# Changes to a minibinder against a bacterial CoA-binding protein

The site on this bacterial CoA-binding protein posed a mixed chemical problem: its loops put nonpolar side chains beside exposed backbone, with both basic and acidic residues nearby. A binder had to cover this surface while making up for the water it displaced from polar groups.

Target sequence: MATRDQEELIVDFVNRRVWAIVGASQDRNKYGNRVFRSLRQSGYKVYPVNPNTTEVEGAVTYATLADLPELPEVVNLVVPPAVTEQGVRTAHKLGLTRIWMQPGAESDEAIEFCETHGMQLVYDDCAMVRKREWE

Starting 70-residue minibinder: MELKDMTAKELIQFRKENGLKMYSEVADLSEEEYAEAILKAIRGEVTDLTPYVNKRFMRKVKEKWEELNQ

Here is the predicted structure of the unmutated complex.
Amino acid sequence: MATRDQEELIVDFVNRRVWAIVGASQDRNKYGNRVFRSLRQSGYKVYPVNPNTTEVEGAVTYATLADLPELPEVVNLVVPPAVTEQGVRTAHKLGLTRIWMQPGAESDEAIEFCETHGMQLVYDDCAMVRKREWE
Amino acid sequence: MELKDMTAKELIQFRKENGLKMYSEVADLSEEEYAEAILKAIRGEVTDLTPYVNKRFMRKVKEKWEELNQ
Repeated sequence: MATRDQEELIVDFVNRRVWAIVGASQDRNKYGNRVFRSLRQSGYKVYPVNPNTTEVEGAVTYATLADLPELPEVVNLVVPPAVTEQGVRTAHKLGLTRIWMQPGAESDEAIEFCETHGMQLVYDDCAMVRKREWE
Repeated sequence: MELKDMTAKELIQFRKENGLKMYSEVADLSEEEYAEAILKAIRGEVTDLTPYVNKRFMRKVKEKWEELNQ
């Protein structure tokens, strides 16, 4: 459940247009693929990040956050907790401060890392539900 | 019956009855496979899936079980 502070972050994050989707997958049955497609259909500029594929739904896919051609405004994590733990450390190193952990991707360690390193964090909520539509 | 003695199907039913969301899709496992990994972790068994099990979900399951079985 979102707290009052998290609701403010949610509103802020969904009004940022450029996102990285870490864990975006070619498999249309997987959560990462659905999240990627949903945000792109709503007009977000979304970069799929996945070291195991070069393309997702026709978009060039990047192996790491460091490979992206521009800095995303929001990093959305759709990966298992252990991968999320490494993902937030990578994001921090790159100066990426807005983190959204999709349901199931969160861990106490990843949350604590964000909280102790001045990162803004949303978890226990789904971007597909909270997103806005863009023109 | 103790929590560690549940089957995967019983855990899936338990979480549904108690409104606990189990997000197996991020682990690339079926719901039944994920429930089995959770139960192995509850029993203290360390497997190659243990790092991918959501420990917060495990904690919510344990807390709800204890609440209902006091």

All structures and binding outcomes here were model predictions, and experiments might show otherwise. In each round, a script changed the template, meaning the best binder so far.

## Round 1: p.Val26Thr

Binder loop residue Val26 lay against target Tyr31, Pro80 and Gly104. With threonine there, predicted binding was essentially unchanged, and the template stayed. Thr26 instead touched target Val79 and hydrogen-bonded to the Pro103 backbone, perhaps offsetting the lost nonpolar contact.

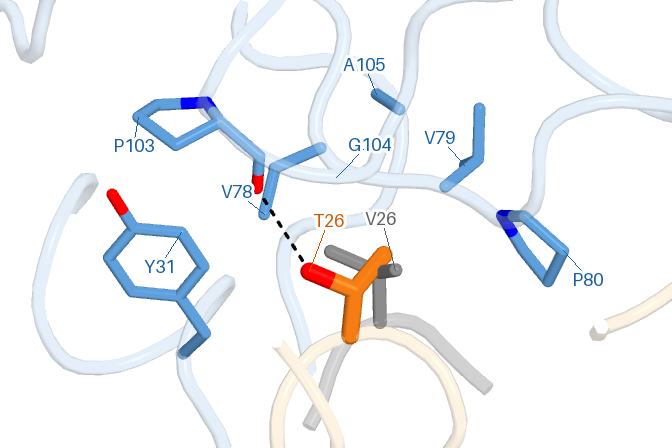
p.Val26Thr (old side chain gray, new orange) with nearby target residues in blue, including Tyr31, Val79 and Pro103. Only one of the repeated predictions is pictured each time, with dashes for its possible hydrogen bonds; the text counts only contacts that most of the models share.

## Round 2: p.Val53Tyr

Tyrosine replaced binder Val53, a loop residue that only grazed target Pro81. The variant was a poorer predicted binder and was dropped. It could not be placed reliably on the target, so contacts offered no explanation.

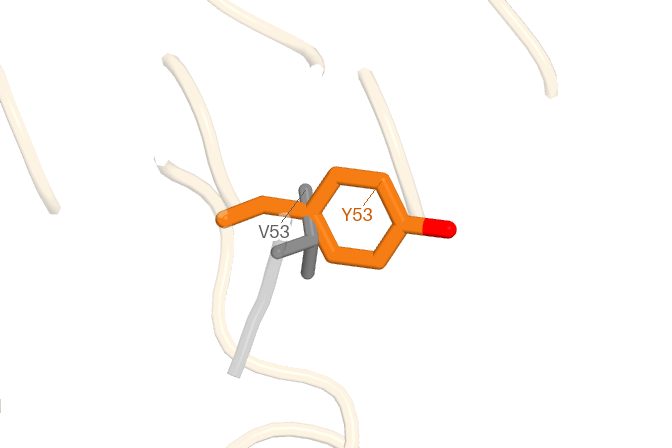
p.Val53Tyr, with no target residue near enough to draw.

## Round 3: p.Tyr52Met and p.Arg56Met

Binder loop residue Tyr52 rested on target Pro80. Arg56, in binder helix 3, touched target Ser107 and Ile111 and formed salt bridges with Glu106, Asp108 and Asp124. With methionine at both positions, the design was predicted to bind worse. Its pose was uncertain, and losing either the ring or the charge could have been responsible.

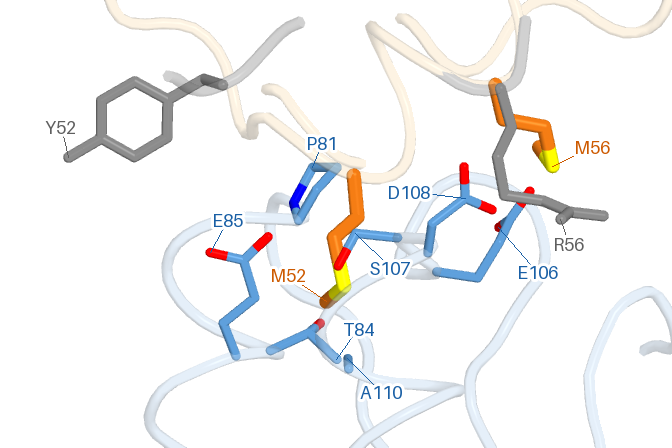
p.Tyr52Met and p.Arg56Met overlaid on the template's pose, near target Pro81, Glu106 and Asp108.

## Round 4: p.Ser24Ala and p.Val26Ile

Of these binder loop residues, Ser24 had no lasting target contact, while Val26 met target Tyr31, Pro80 and Gly104. The modelled interface improved greatly, and both changes entered the template.

Ile26 kept target Tyr31 and Gly104, left Pro80, and reached Val78, Val79 and Ala105. Binder Arg56 lost its bridge to target Asp124. Since Ala24 also lacked steady contact, isoleucine's fuller fit in a nonpolar hollow seemed the likelier cause, though neither change was tested alone.

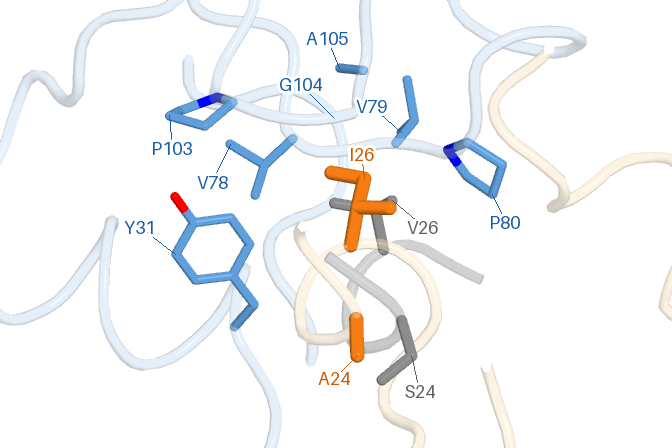
p.Ser24Ala and p.Val26Ile, with target residues including Val78, Val79 and Ala105.

## Round 5: p.Asp28Trp

Binder loop residue Asp28, which leaned on target Lys30, became tryptophan. Predicted binding was reduced. Trp28 retained target Lys30 and added Pro80, but this probably did not repay removing a negative charge beside the lysine.

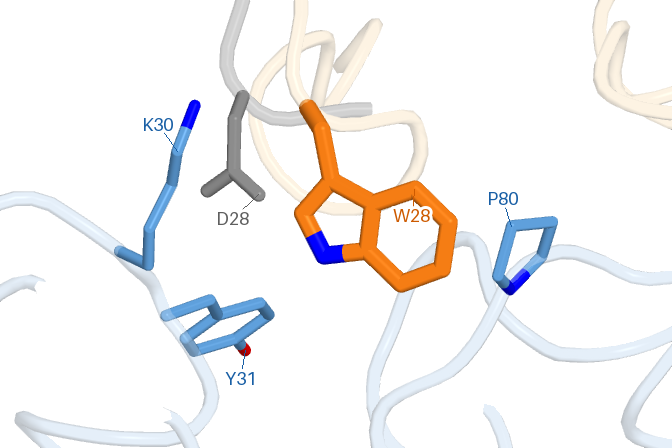
p.Asp28Trp beside target Lys30, Tyr31 and Pro80.

## Round 6: p.Ile26Ala and p.Pro51Glu

Binder Ile26 sat among target Tyr31, Val78, Val79, Gly104 and Ala105, while binder loop residue Pro51 brushed target Pro81 and Ala82. The pair of changes gave a much poorer predicted binder. Ala26 held no steady contact, and Glu51 only skimmed target Pro80, Pro81 and Ala82. An emptied hollow was the likely cost, although losing proline's rigidity may have contributed.

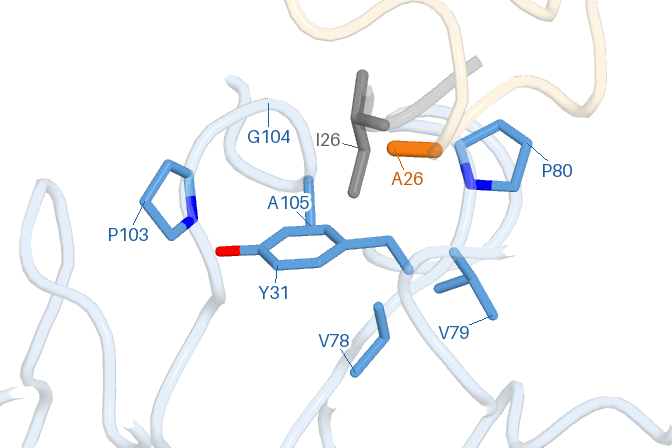
p.Ile26Ala, with target Tyr31, Val78 and Gly104 among the residues drawn.

## Round 7: p.Ile26Ala and p.Arg59Lys

Alanine again replaced binder Ile26 in the hollow, and lysine replaced Arg59, which reached from binder helix 3 to pair with target Asp108. The modelled interface deteriorated sharply. No dependable pose emerged, but the change shared with round 6 cast suspicion on the loss of isoleucine.

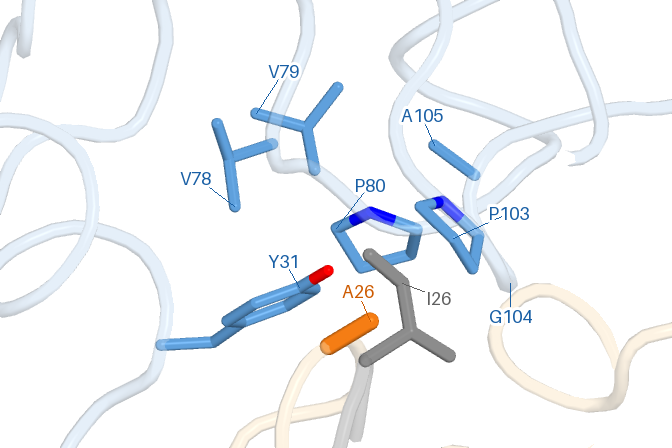
p.Ile26Ala near target Val78, Val79 and Ala105.

## Round 8: p.Asp28Ser and p.Asn54Asp

Binder Asp28 touched target Lys30. Binder loop residue Asn54 lay on target Pro81 and hydrogen-bonded to the Gly104 and Glu106 backbone and the Glu106 side chain. The variant was predicted to bind far worse, and its placement was unresolved. Aspartate lacks asparagine's amide donor and might have repelled target Glu106, though the serine's share remained unknown.

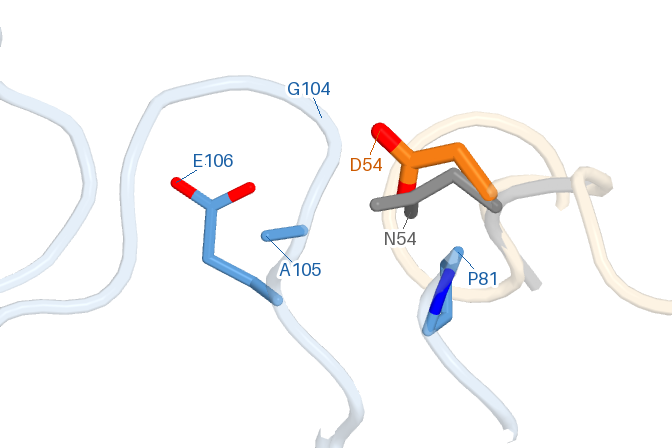
p.Asn54Asp with target Pro81, Gly104, Ala105 and Glu106.

## Round 9: p.Val53Trp and p.Asn54Trp

Tryptophans replaced binder Val53, at the fringe of target Pro81, and binder Asn54, the hydrogen-bond partner of target Gly104 and Glu106. Predicted binding was greatly reduced. No trustworthy pose was found; plausibly, the bulky rings crowded the site and broke those bonds.

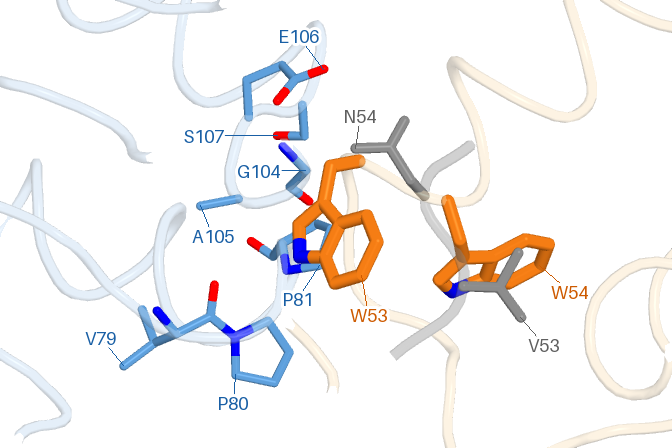
p.Val53Trp and p.Asn54Trp overlaid on the template's pose, near target Pro81, Gly104 and Glu106.

## Round 10: p.Ile26Phe

Binder Ile26, seated against target Val78, Val79 and their neighbours, became phenylalanine. This was a far poorer predicted binder. Phe26 touched target Tyr31, Pro103 and Gly104 but lost both valines and Ala105, suggesting that a flat ring could not fit where the branched chain had.

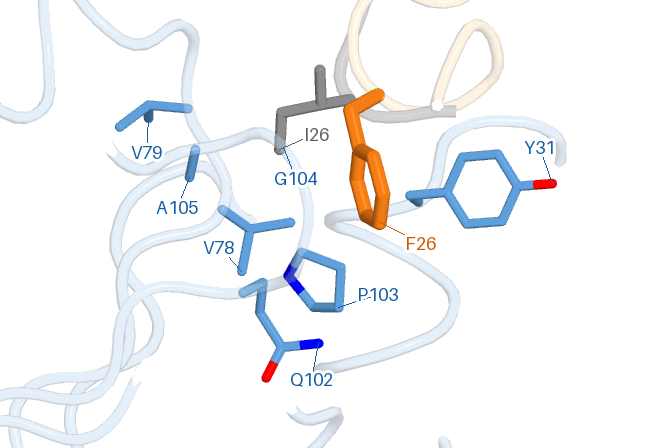
p.Ile26Phe amid target residues including Tyr31, Val78 and Pro103.

## Round 11: p.Tyr23Glu

Glutamate replaced binder loop residue Tyr23, which covered target Pro103 and Gly104. The modelled interface deteriorated. Glu23 touched the same residues, but a carboxylate probably suited that uncharged surface less than an aromatic ring did.

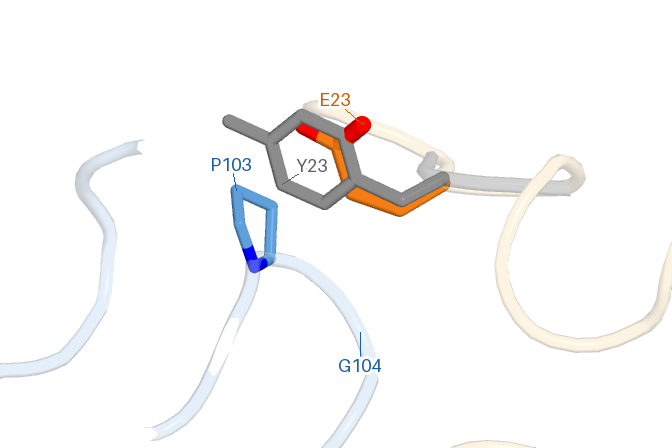
p.Tyr23Glu beside target Pro103 and Gly104.

## Round 12: p.Tyr23Phe and p.Ile26Ser

Binder Tyr23 lay over target Pro103 and Gly104, and binder Ile26 filled the adjoining hollow. With both changed, predicted binding fell steeply. Phe23 kept only target Pro103, while Ser26 touched target Tyr31 and hydrogen-bonded to the Pro103 backbone. Binder Arg56 regained its bridge to target Asp124, but these polar gains apparently could not replace the lost packing.

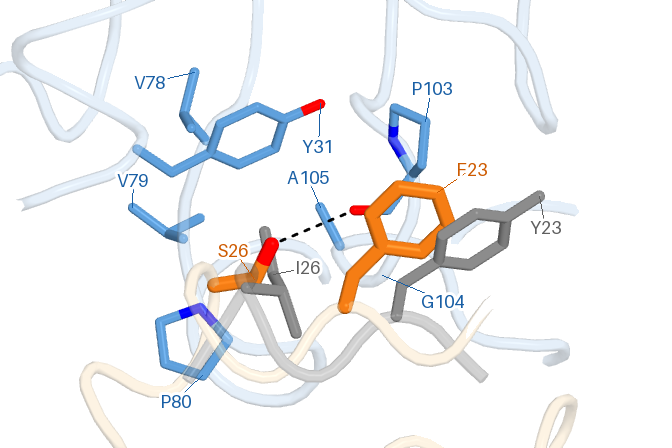
p.Tyr23Phe and p.Ile26Ser near target Tyr31, Pro103 and Gly104.

## Round 13: p.Pro51Tyr

Binder Pro51, in glancing contact with target Pro81 and Ala82, became tyrosine. Predicted binding was about the same, so the template kept proline. Tyr51 settled on target Pro80, Ala82 and Val83; the contacts did not explain why this brought no benefit.

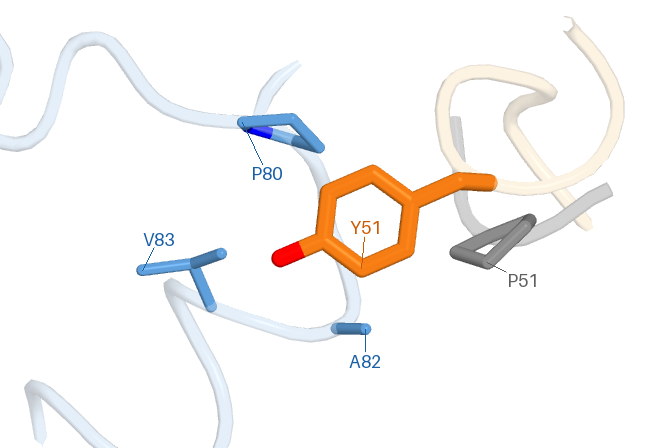
p.Pro51Tyr with target Pro80, Ala82 and Val83.

## Round 14: p.Glu25Gln

Binder loop residue Glu25 touched target Tyr31 and formed a salt bridge with Arg34. The glutamine variant was predicted to bind better and became the template.

Gln25 kept target Tyr31 without the bridge. Binder Ile26 lost its packing against target Tyr31, as did binder Arg56 against target Glu106. These losses did not explain the gain, but a neutral amide may have been cheaper to withdraw from water than a carboxylate.

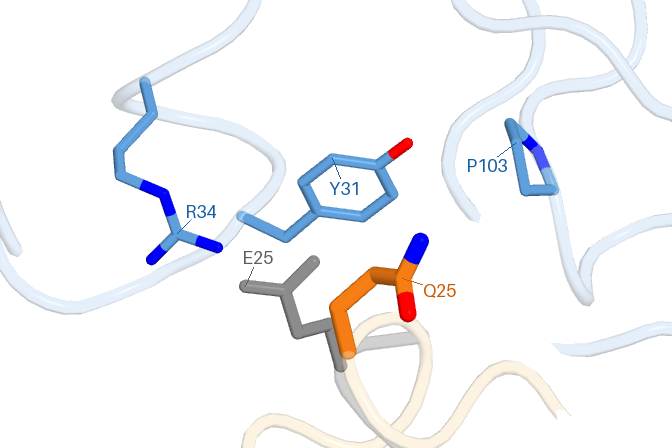
p.Glu25Gln with target Tyr31, Arg34 and Pro103.

## Round 15: p.Arg59Lys

Lysine replaced binder Arg59, a salt-bridge partner of target Asp108. Predicted binding was reduced. Lys59 kept the bridge, and the two packing contacts lost in round 14 returned. Arginine's broad guanidinium group may have gripped the carboxylate better than a single amine could.

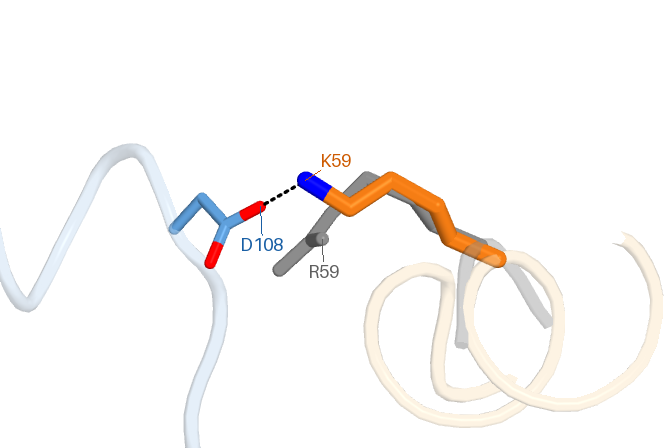
p.Arg59Lys beside target Asp108.

## Round 16: p.Tyr23Phe and p.Ile26Asn

In this template, binder Tyr23 covered target Pro103 and Gly104 and hydrogen-bonded to Asp124. Binder Ile26 met target Val78, Val79, Gly104 and Ala105. After the changes, the modelled interface deteriorated severely.

Phe23 retained only target Pro103, and Asn26 hydrogen-bonded to the backbone of target Gly23, Gly32 and Val78. Binder Asp28 lost target Lys30 and a bond to the Tyr31 backbone. The new bonds seemingly could not offset the missing packing and tyrosine hydroxyl.

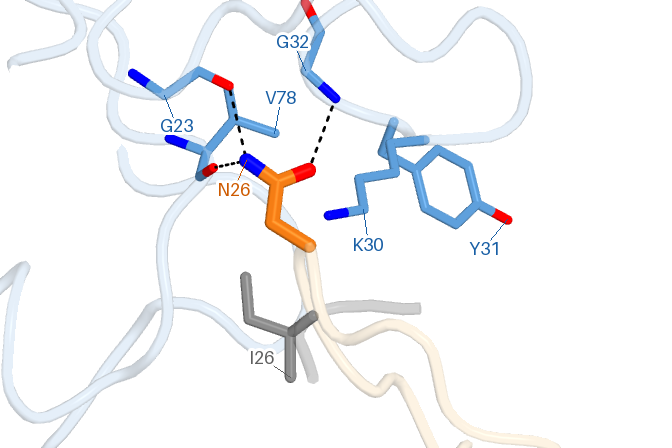
p.Ile26Asn, with the old binder overlaid on the new pose, near target Gly23, Gly32 and Val78.

## Round 17: p.Pro51Val and p.Arg59Gly

Binder Pro51 lightly touched target Pro80 and Pro81, and binder Arg59 paired with target Asp108. The variant was predicted to bind much worse. Val51 remained peripheral, and Gly59 made no stable contact. Binder Asn54 lost its packing on target Pro81 and its bond to the Glu106 side chain, and binder Asp28 lost its bond to target Tyr31, although binder Arg56 regained target Glu106. Removing a salt bridge and putting flexible glycine in a helix probably hurt, but valine's part was not isolated.

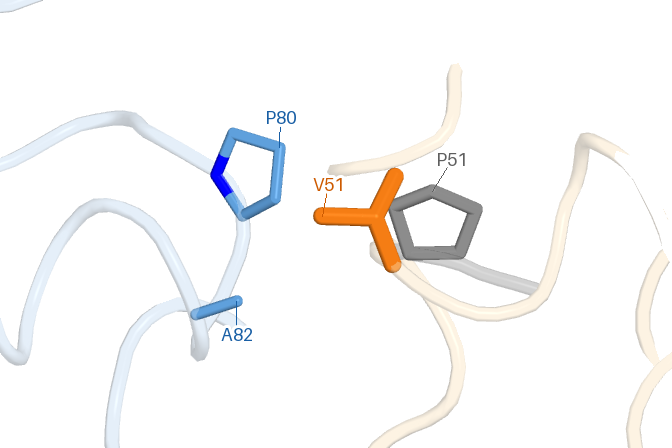
p.Pro51Val beside target Pro80 and Ala82.

## Final design: p.Ser24Ala, p.Glu25Gln and p.Val26Ile

The round 14 template was the best overall, with a confidently modelled interface and far better predicted binding than the start.

Final sequence: MELKDMTAKELIQFRKENGLKMYAQIADLSEEEYAEAILKAIRGEVTDLTPYVNKRFMRKVKEKWEELNQ

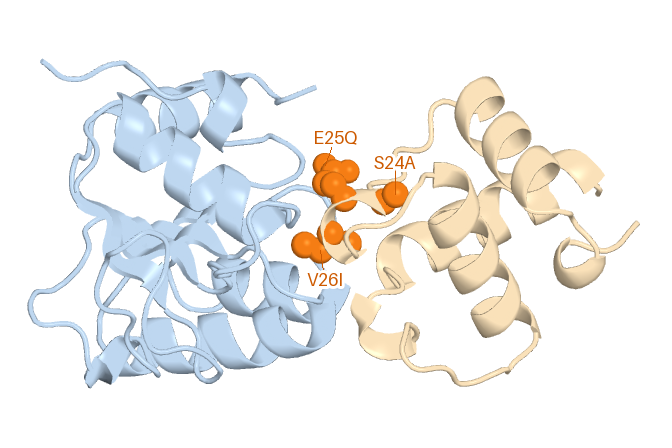
The final complex, with the target pale blue, the binder pale orange and side chains differing from the start as orange spheres.

## What the predictions favored

The predictions favored isoleucine at binder position 26, against target Val78, Val79, Gly104 and Ala105. Phenylalanine fared far worse there, as did alanine, serine and asparagine, though those three came with other changes. Nearby, the preferred binder residues were aromatic Tyr23 over target Pro103 and Gly104, neutral Gln25 against target Tyr31, and Asp28 rather than a bulky ring beside target Lys30.

The rest of the modelled interface rested on binder Tyr52 against target Pro80, the amide of binder Asn54 at target Gly104 and Glu106, and binder Arg56 and Arg59 at target Asp108. Of these, only position 59 was changed alone, and arginine outdid lysine. The predictions argued against large rings at binder positions 53 and 54, acids at 23 and 54, removing either arginine, and trading the close nonpolar fit of Ile26 for extra hydrogen bonds.